Researcher: The target is a predicted bacterial acetyltransferase, with this sequence: MNDMLLRAARPYEAAALSELALRSKAHWGYDEAFLERCRAELTLRSDDVTAHRTTVAEIDGHLAGFYSLAGQAPEGELTYLYVEPDHIGSGVGRRLWQHAVDTARALGFERFTLDADPFAEDFYRRMGAVRIGLVPSGSIPGRPLPQLAYRLL

The starting design is a 69-residue minibinder: MLTKDEQYFILFTAFQILAEKIEDEEELKRLLEAYLAIAKAIGGRMEEYMKRKGRKKYEIRLRQIREAE

Here is the predicted structure of the unmutated complex.
């Protein structure tokens, strides 16, 4: 039985969430050198968990995914959204997205932006985000990433 | 003529590469200050986003420098 629970992340979960993010990114077939360059940006600190409103999805007592939503009204940034590889394609990402949108609306955000991994852009577009440009990767010098926005108005 | 997006791409990429080579905290701070000043001069819709992105990269590098001691 798969009961999905969405709850606030605990600050002490930062290391586990960091490793989940790395496993999730590795799912797309990136090699180890690439993933090592990404590690610094995918490493959450306990302070960041709370400050960026981090929410986890839990299935049968195990972390299945998480997101972080930063910023103050009227604008936010979805800084993380990662799903455990075993749960990719099972609806966890959609549930996390909807929870992030509901949270942003309750906080009075008019929109939030995100830097999308190219492999994830189609997911965000299906959720209703629109590409607004290209931004440089924070991990890989010279690599462009799609920047997307979601409007709550 | 470079678009604002192209200017930001070059600015951030240069900042990224230089920050990884800097081991002195004061030198890193001066690099961030230059980055923020150039971002202000470029302006446009991405100004605040790119300032946040630069500050985030600065903080990551600063922590690495401090942890290496």
């Amino acid at each position: 039985m798969n009961d999905m629970l969405l709850r606030a992340a605990r600050p002490y979960e930062a290391a586990a969430l960091s490793e989940l993010a790395l496993r999730s990114k590795a799912h797309w077939g990136y090699d180890e050198a690439f993933l090592e360059r990404c590690r610094a940006e995918l490493t959450l600190r306990s302070d960041d968990v709370t400050a960026h409103r981090t929410t986890v999805a839990e299935i049968d007592g195990h972390l299945a995914g998480f997101y972080s939503l930063a910023g103050q009204a009227p604008e936010g940034e979805l800084t993380y959204l990662y799903v455990e590889p075993d749960h990719i394609g099972s609806g966890v990402g959609r549930r996390l997205w909807q929870h992030a949108v509901d949270t942003a609306r309750a906080l009075g955000f008019e929109r939030f932006t995100l830097d999308a991994d190219p492999f994830a852009e189609d997911f965000y577009r299906r959720m209703g985000a629109v590409r607004i440009g290209l931004v440089p990767s924070g991990s890989i010098p010279g690599r462009p990433l799609p920047q997307l926005a979601y409007r709550l108005l | 003529m470079l678009t604002k997006d192209e200017q930001y791409f070059i600015l951030f990429t240069a900042f990224q590469i230089l920050a990884e080579k800097i081991e002195d905290e004061e030198e890193l701070k001066r690099l961030l200050e230059a980055y923020l000043a150039i971002a202000k001069a470029i302006g446009g819709r991405m100004e605040e986003y790119m300032k946040r992105k630069g500050r985030k990269k600065y903080e990551i590098r600063l922590r690495q420098i401090r942890e290496a001691e």

Where does it sit?

Modeller: Its helices 1 and 3 meet a target strand and loop running from Val135 to Pro144. Helix 3 also reaches the target's Asp115, Ala40, Glu41 and Arg45. Every structure and effect here is computed by structure prediction, and none is measured. Each variant is compared with the baseline, the best design so far.

Researcher: Does I17M+M46F+K53S leave binding intact?

Modeller: No, predicted binding is severely impaired. In the baseline, Ile17 rests on the target's Pro141 and Met46 on Val135, while Lys53 forms a salt bridge with Asp115 and a hydrogen bond to the Pro136 backbone. Serine is too short and uncharged to copy lysine, but the variant has no reliable placement, so the three effects cannot be separated.

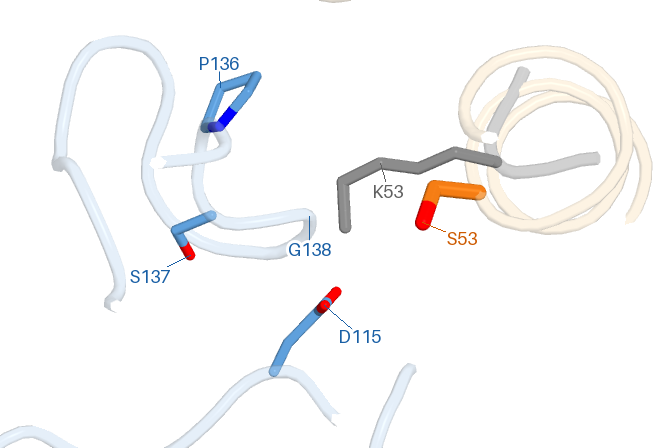
K53S near Asp115 and Pro136, with the old side chain gray, the new one orange and target residues blue. Here and below, any dashes link polar atoms that lie close in one sampled model; some don't hold up in repeat predictions, and the text doesn't count them.

Researcher: What is the expected outcome of M50Y+K56R+I60R?

Modeller: Probably improved binding, so this becomes the baseline. Tyr50 keeps methionine's contact with the target's Pro136. Lys56 has no lasting partner, whereas Arg56 forms a salt bridge with Glu77. Arg60 lies against Glu41, losing isoleucine's contact with Ala40, and the binder's Thr13 now meets Pro141. Arginines beside acidic residues plausibly help, though the credit is shared.

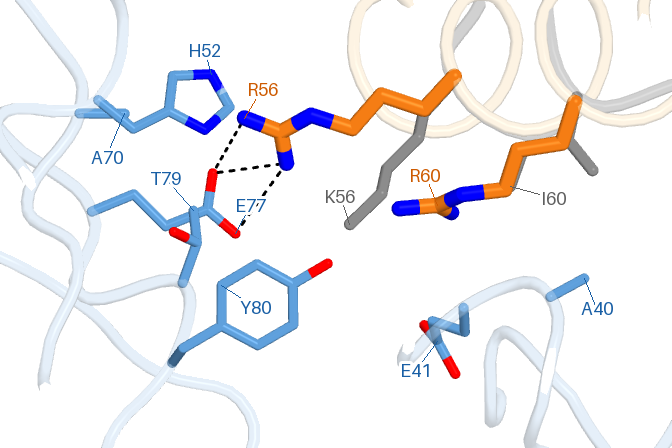
I60R and K56R with the target's Ala40, Glu41 and Glu77.

Researcher: Is F9H+Q16M+R56K an upgrade over the baseline?

Modeller: No, it's a large predicted downgrade, with no dependable pose. The baseline's Phe9 nestles among the target's Val135, Pro136, Gly142 and Pro144, Gln16 hydrogen-bonds to the backbone of Ser137 and Gly138, and Arg56 pairs with Glu77. Smaller, more polar histidine may suit that nonpolar patch poorly, but any of the changes could contribute.

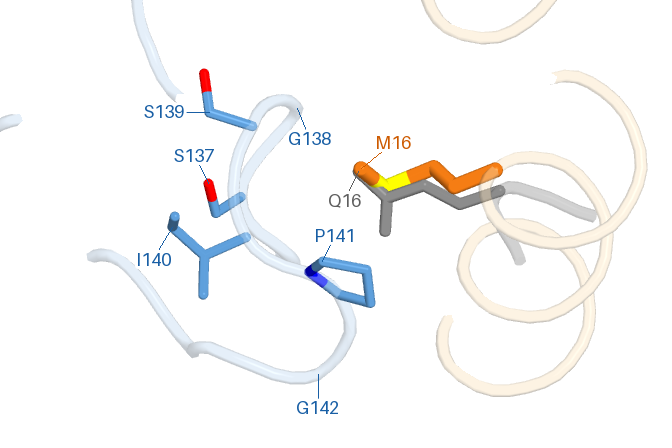
Q16M beside the target loop from Ser137 to Gly142.

Researcher: Evaluate F9W+F12Q: better, worse or equivalent?

Modeller: A much worse binder in the prediction, which cannot settle on a placement. Phe9 and Phe12 both lean on the target's Pro136, and Phe12 also covers Gly138. Aromatic faces suit proline rings and the exposed backbone of glycine. Tryptophan may be too bulky here, and glutamine supplies no ring.

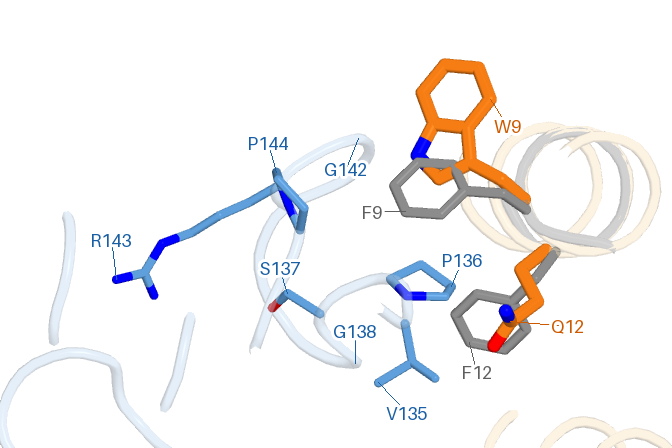
F9W and F12Q laid onto the earlier design's pose, near Val135, Pro136, Gly138 and Pro144.

Researcher: Could Q7A+Q16M boost binding?

Modeller: Yes, the prediction improves, and both changes join the baseline. Position 7 has no persistent target contact either way. Met16 gives up glutamine's backbone hydrogen bonds and lies along Gly138, Ser139, Ile140 and Pro141, while the binder's Arg60 gains a salt bridge with Glu41. A flexible nonpolar chain seems to suit this loop, which suggests the earlier loss with Q16M came from F9H, R56K or the combination.

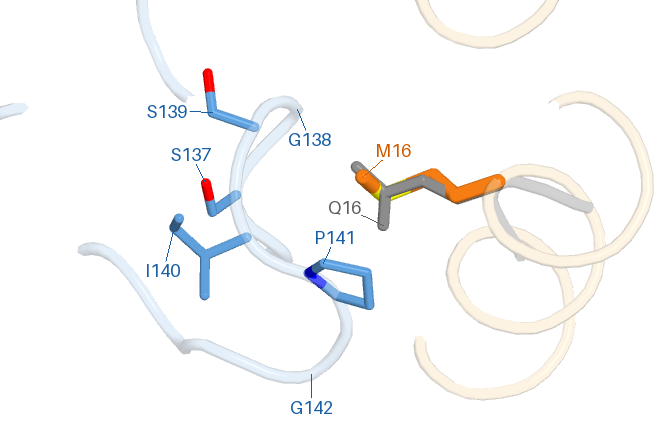
Q16M alongside the target's Gly138, Ser139, Ile140 and Pro141.

Researcher: Does F12K+R63T make the association less stable?

Modeller: Yes, it is predicted to be far less stable, with no trustworthy pose. Threonine removes the like-charge pairing of the binder's Arg63 with the target's Arg45, but also their packing. Lysine replaces the ring over Pro136 and Gly138 with a charged chain, which I suspect is the greater cost.

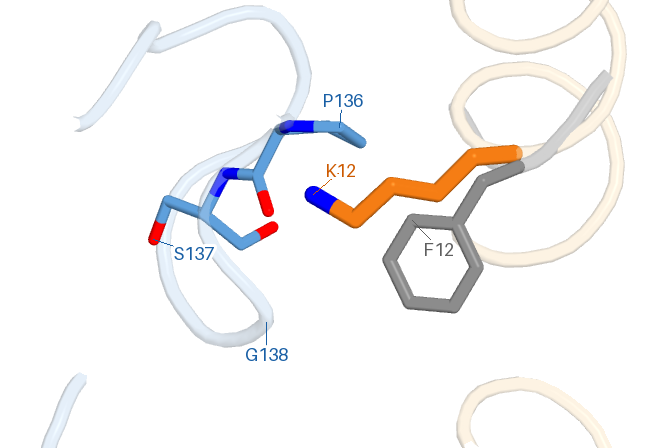
F12K laid onto the earlier design's pose, near Pro136, Ser137 and Gly138.

Researcher: Does binding survive R56Y+R63Y?

Modeller: It suffers badly in the model. Tyr56 trades the Glu77 salt bridge for a hydrogen bond to the target's Tyr80, and Tyr63 still rests against Arg45. The binder's Arg60 swaps its Glu41 bridge for Asp48 and the Thr43 backbone, Lys57 bonds to the Gly138 backbone, and Tyr49 stops packing against Asp115. The new bonds apparently fail to replace the old arrangement.

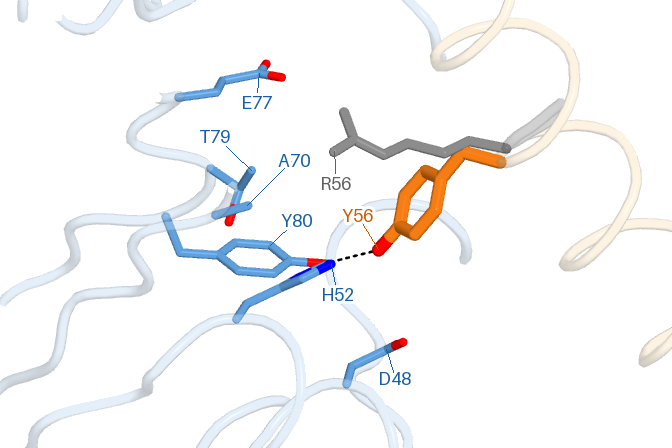
R56Y near the target's Glu77 and Tyr80.

Researcher: What should we expect from K53I+R60I+Q64M?

Modeller: Probably greatly diminished binding. Ile53 loses lysine's links to the target's Asp115 and Pro136, and the binder's Tyr49 loses its packing on Asp115. Ile60 touches Ala40 and Glu41 but cannot form a salt bridge, and Met64 loses a faint contact with Ala40. Removing two charge pairs is the likely cause.

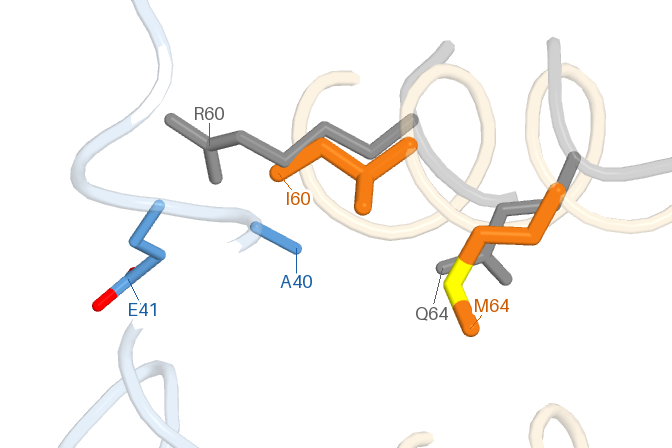
R60I and Q64M near the target's Ala40 and Glu41.

Researcher: Would R45Q+R56H+R60K be an upgrade?

Modeller: No, the model makes it a steep downgrade. The binder's own Arg45 only grazes the target's Ile132, and glutamine loses that. His56 no longer pairs with Glu77. Lys60 bonds to the backbone of Ala40 and Thr43 instead of bridging to Glu41, so keeping the charge does not keep the partner. The binder's Tyr49 again loses its Asp115 packing.

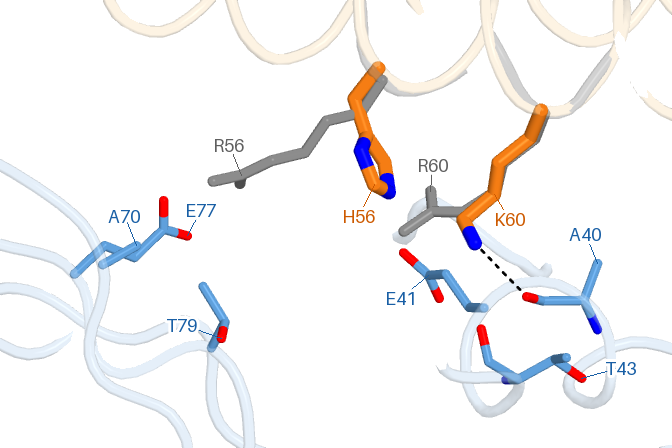
R60K and R56H near the target's Ala40, Glu41, Thr43 and Glu77.

Researcher: Is R60N+R63V better, worse or equivalent?

Modeller: A worse binder, as predicted. Asn60 leaves the target's Ala40 and Glu41 and hydrogen-bonds to its Arg45, which Val63 only brushes. Any relief of charge repulsion seems insufficient to repay the lost salt bridge and packing.

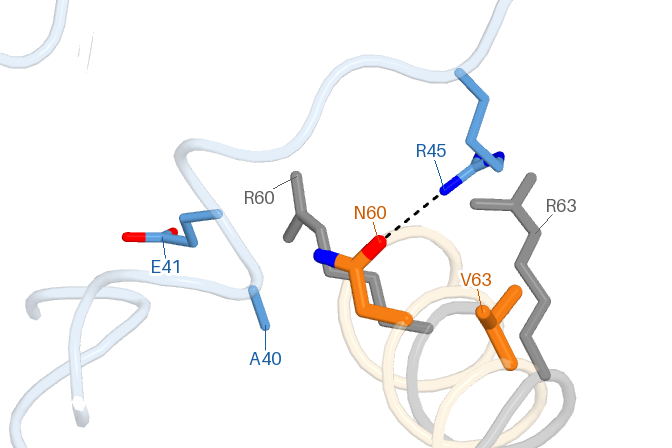
R60N and R63V with the target's Ala40, Glu41 and Arg45.

Researcher: Could F9E+R45H+Y49R strengthen binding?

Modeller: No, predicted binding falls sharply, and no pose is convincing. Glutamate brings a charge to Phe9's nonpolar patch. Arginine replaces Tyr49, whose hydroxyl bonds to the target's Asp115 and whose ring covers Val135. Either seems likelier to matter than the binder's Arg45, which hardly reaches Ile132.

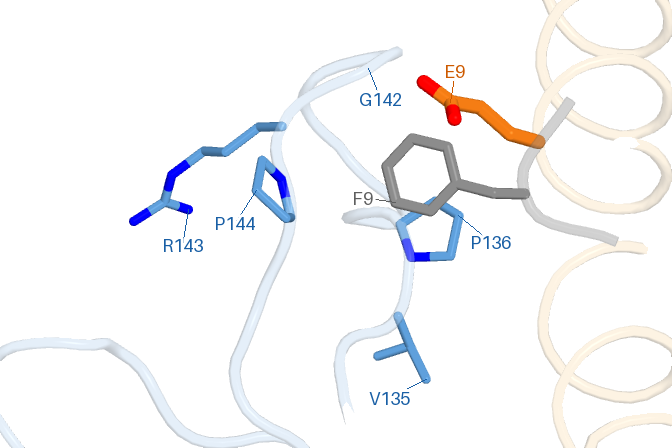
F9E among the target's Val135, Pro136, Gly142 and Pro144.

Researcher: Does F12W+Y49M destabilize the complex?

Modeller: Yes, greatly in the prediction, which leaves the binder's position uncertain. Tryptophan may crowd the target's Pro136 and Gly138, and methionine cannot supply tyrosine's hydrogen bond to Asp115. Being hydrophobic is apparently not enough at one or both positions.

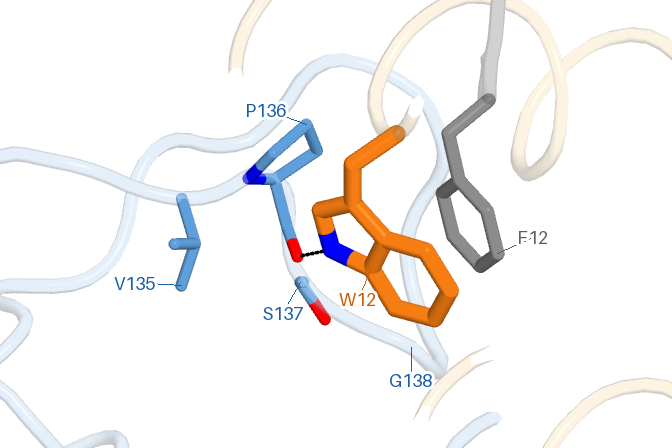
F12W near the target's Pro136 and Gly138.

Researcher: Does K57F+Q64R leave binding intact?

Modeller: Yes, and predicted binding improves, making this the baseline. Position 57 only skims the target's Gly138, and position 64 its Ala40, both before and after. The contacts do not explain the gain.

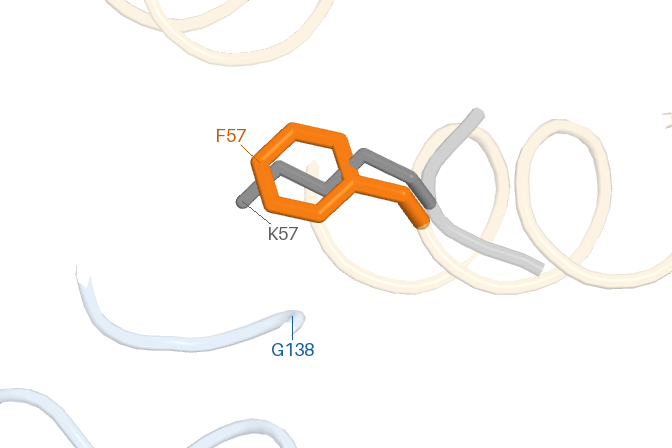
K57F near the target's Gly138.

Researcher: What is the expected effect of M46S+R63N?

Modeller: Probably unchanged binding, so the baseline stays. Ser46 loses methionine's light contacts with the target's Val135 and Gln147. Asn63 removes the like charge beside its Arg45 along with most of the packing, and the binder's Met16 picks up Ser137. Both positions look peripheral, though opposing effects could cancel.

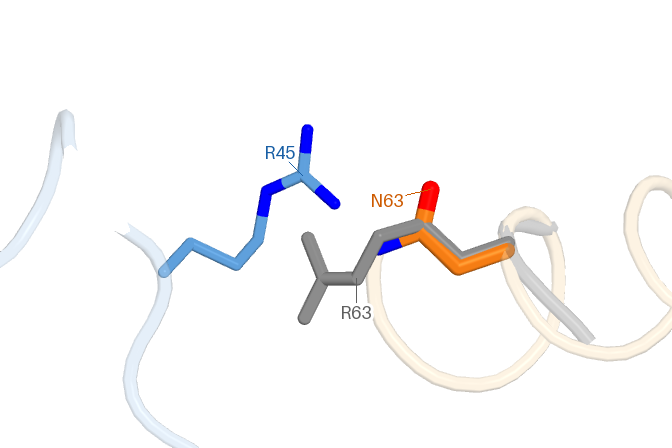
R63N beside the target's Arg45.

Researcher: Does F9Y+F12A upgrade the baseline?

Modeller: No, it's a predicted downgrade. Tyr9 keeps all of phenylalanine's partners and adds a hydrogen bond to the target's Gly142 backbone, and Met16 gains Ser137. Ala12, however, loses Gly138 and scarcely reaches Pro136. The missing ring is the likelier cause, but tyrosine's own effect is not isolated.

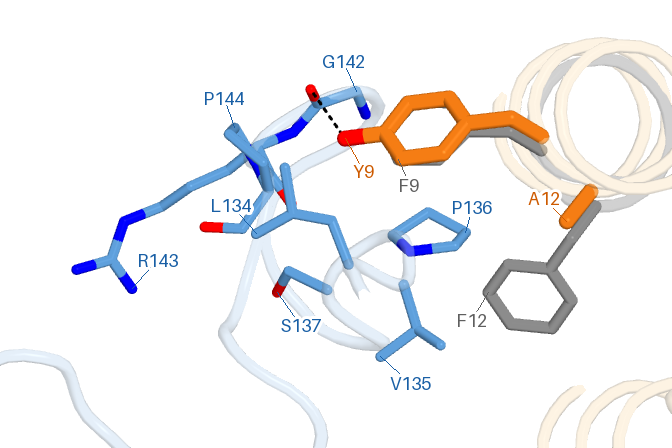
F9Y and F12A near the target's Val135, Pro136, Gly142 and Pro144.

Researcher: How would you rate F9M+R56V?

Modeller: A far worse binder, according to the model. Met9 keeps the target's Val135, Pro136 and Pro144 but misses Gly142. Val56 gives up the Glu77 salt bridge, and the binder's Arg60 comes away from Ala40. Both helices lose contacts, so either change could be responsible.

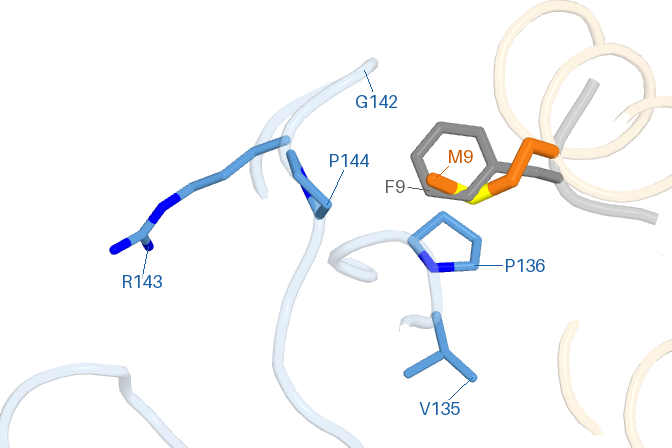
F9M among the target's Val135, Pro136, Gly142 and Pro144.

Researcher: Might F9I+R56K boost binding?

Modeller: No, it likely reduces binding a great deal. Lys56 retains the salt bridge with the target's Glu77, while Ile9 has only a glancing contact with Pro136. That points toward position 9, where a short branched chain seems unable to span the patch, though lysine may also cost something.

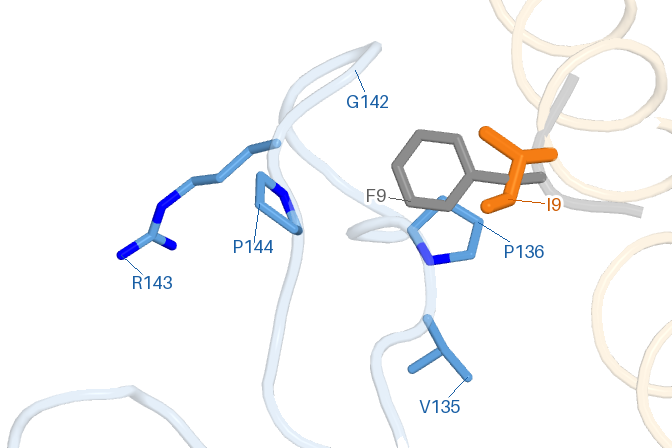
F9I near the target's Val135, Pro136, Gly142 and Pro144.

Researcher: Does R60I+E69R make the association less stable?

Modeller: Yes, it is predicted to be less stable. Ile60 still lies against the target's Ala40 and Glu41 but lacks the salt bridge. Position 69 has no regular target contact in either form, so the lost charge pair is the more plausible cause.

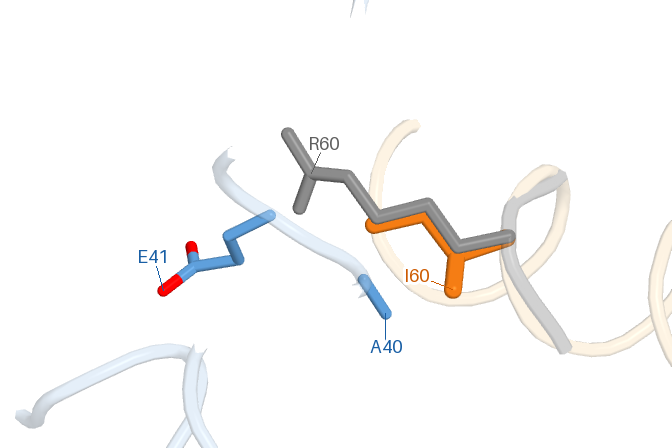
R60I beside the target's Ala40 and Glu41.

Researcher: Which design comes out best overall?

Modeller: The one carrying Q7A+Q16M+M50Y+K56R+K57F+I60R+Q64R. It has a confidently modelled interface and is predicted to bind far better than the start: MLTKDEAYFILFTAFMILAEKIEDEEELKRLLEAYLAIAKAIGGRMEEYYKRKGRRFYERRLRRIREAE

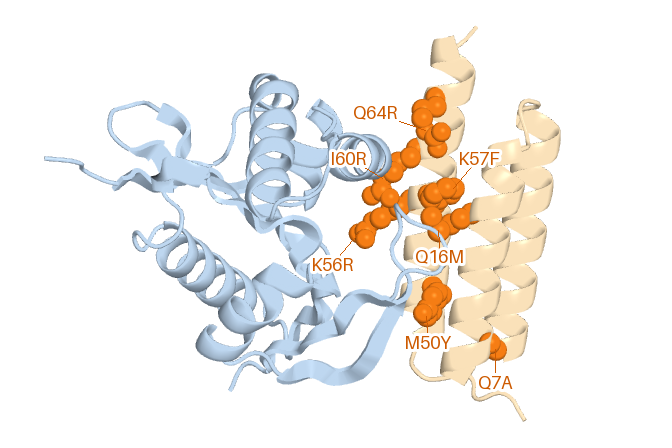
The final complex, with the target pale blue, the binder pale orange and side chains that differ from the start as orange spheres.

Researcher: What does this target want from a binder?

Modeller: The predictions favor nonpolar cover for the target's proline-rich stretch: binder Phe9 across Val135, Pro136, Gly142 and Pro144, Phe12 and Tyr50 on Pro136, and Met16 along the loop, with Thr13 and Ile17 at Pro141. They also favor long basic side chains on helix 3 facing the target's acids: Lys53 for Asp115, Arg56 for Glu77, joined by Arg52 in the final model, and Arg60 for Glu41. Tyr49 links the two regions through Val135 and Asp115.

Binder positions 46 and 63 look more tolerant. The predictions argue against shrinking, charging or greatly enlarging the rings at 9 and 12, replacing Tyr49, or removing the positive charge at 53, 56 or 60. Since the changes all come in groups, each preference is an inference.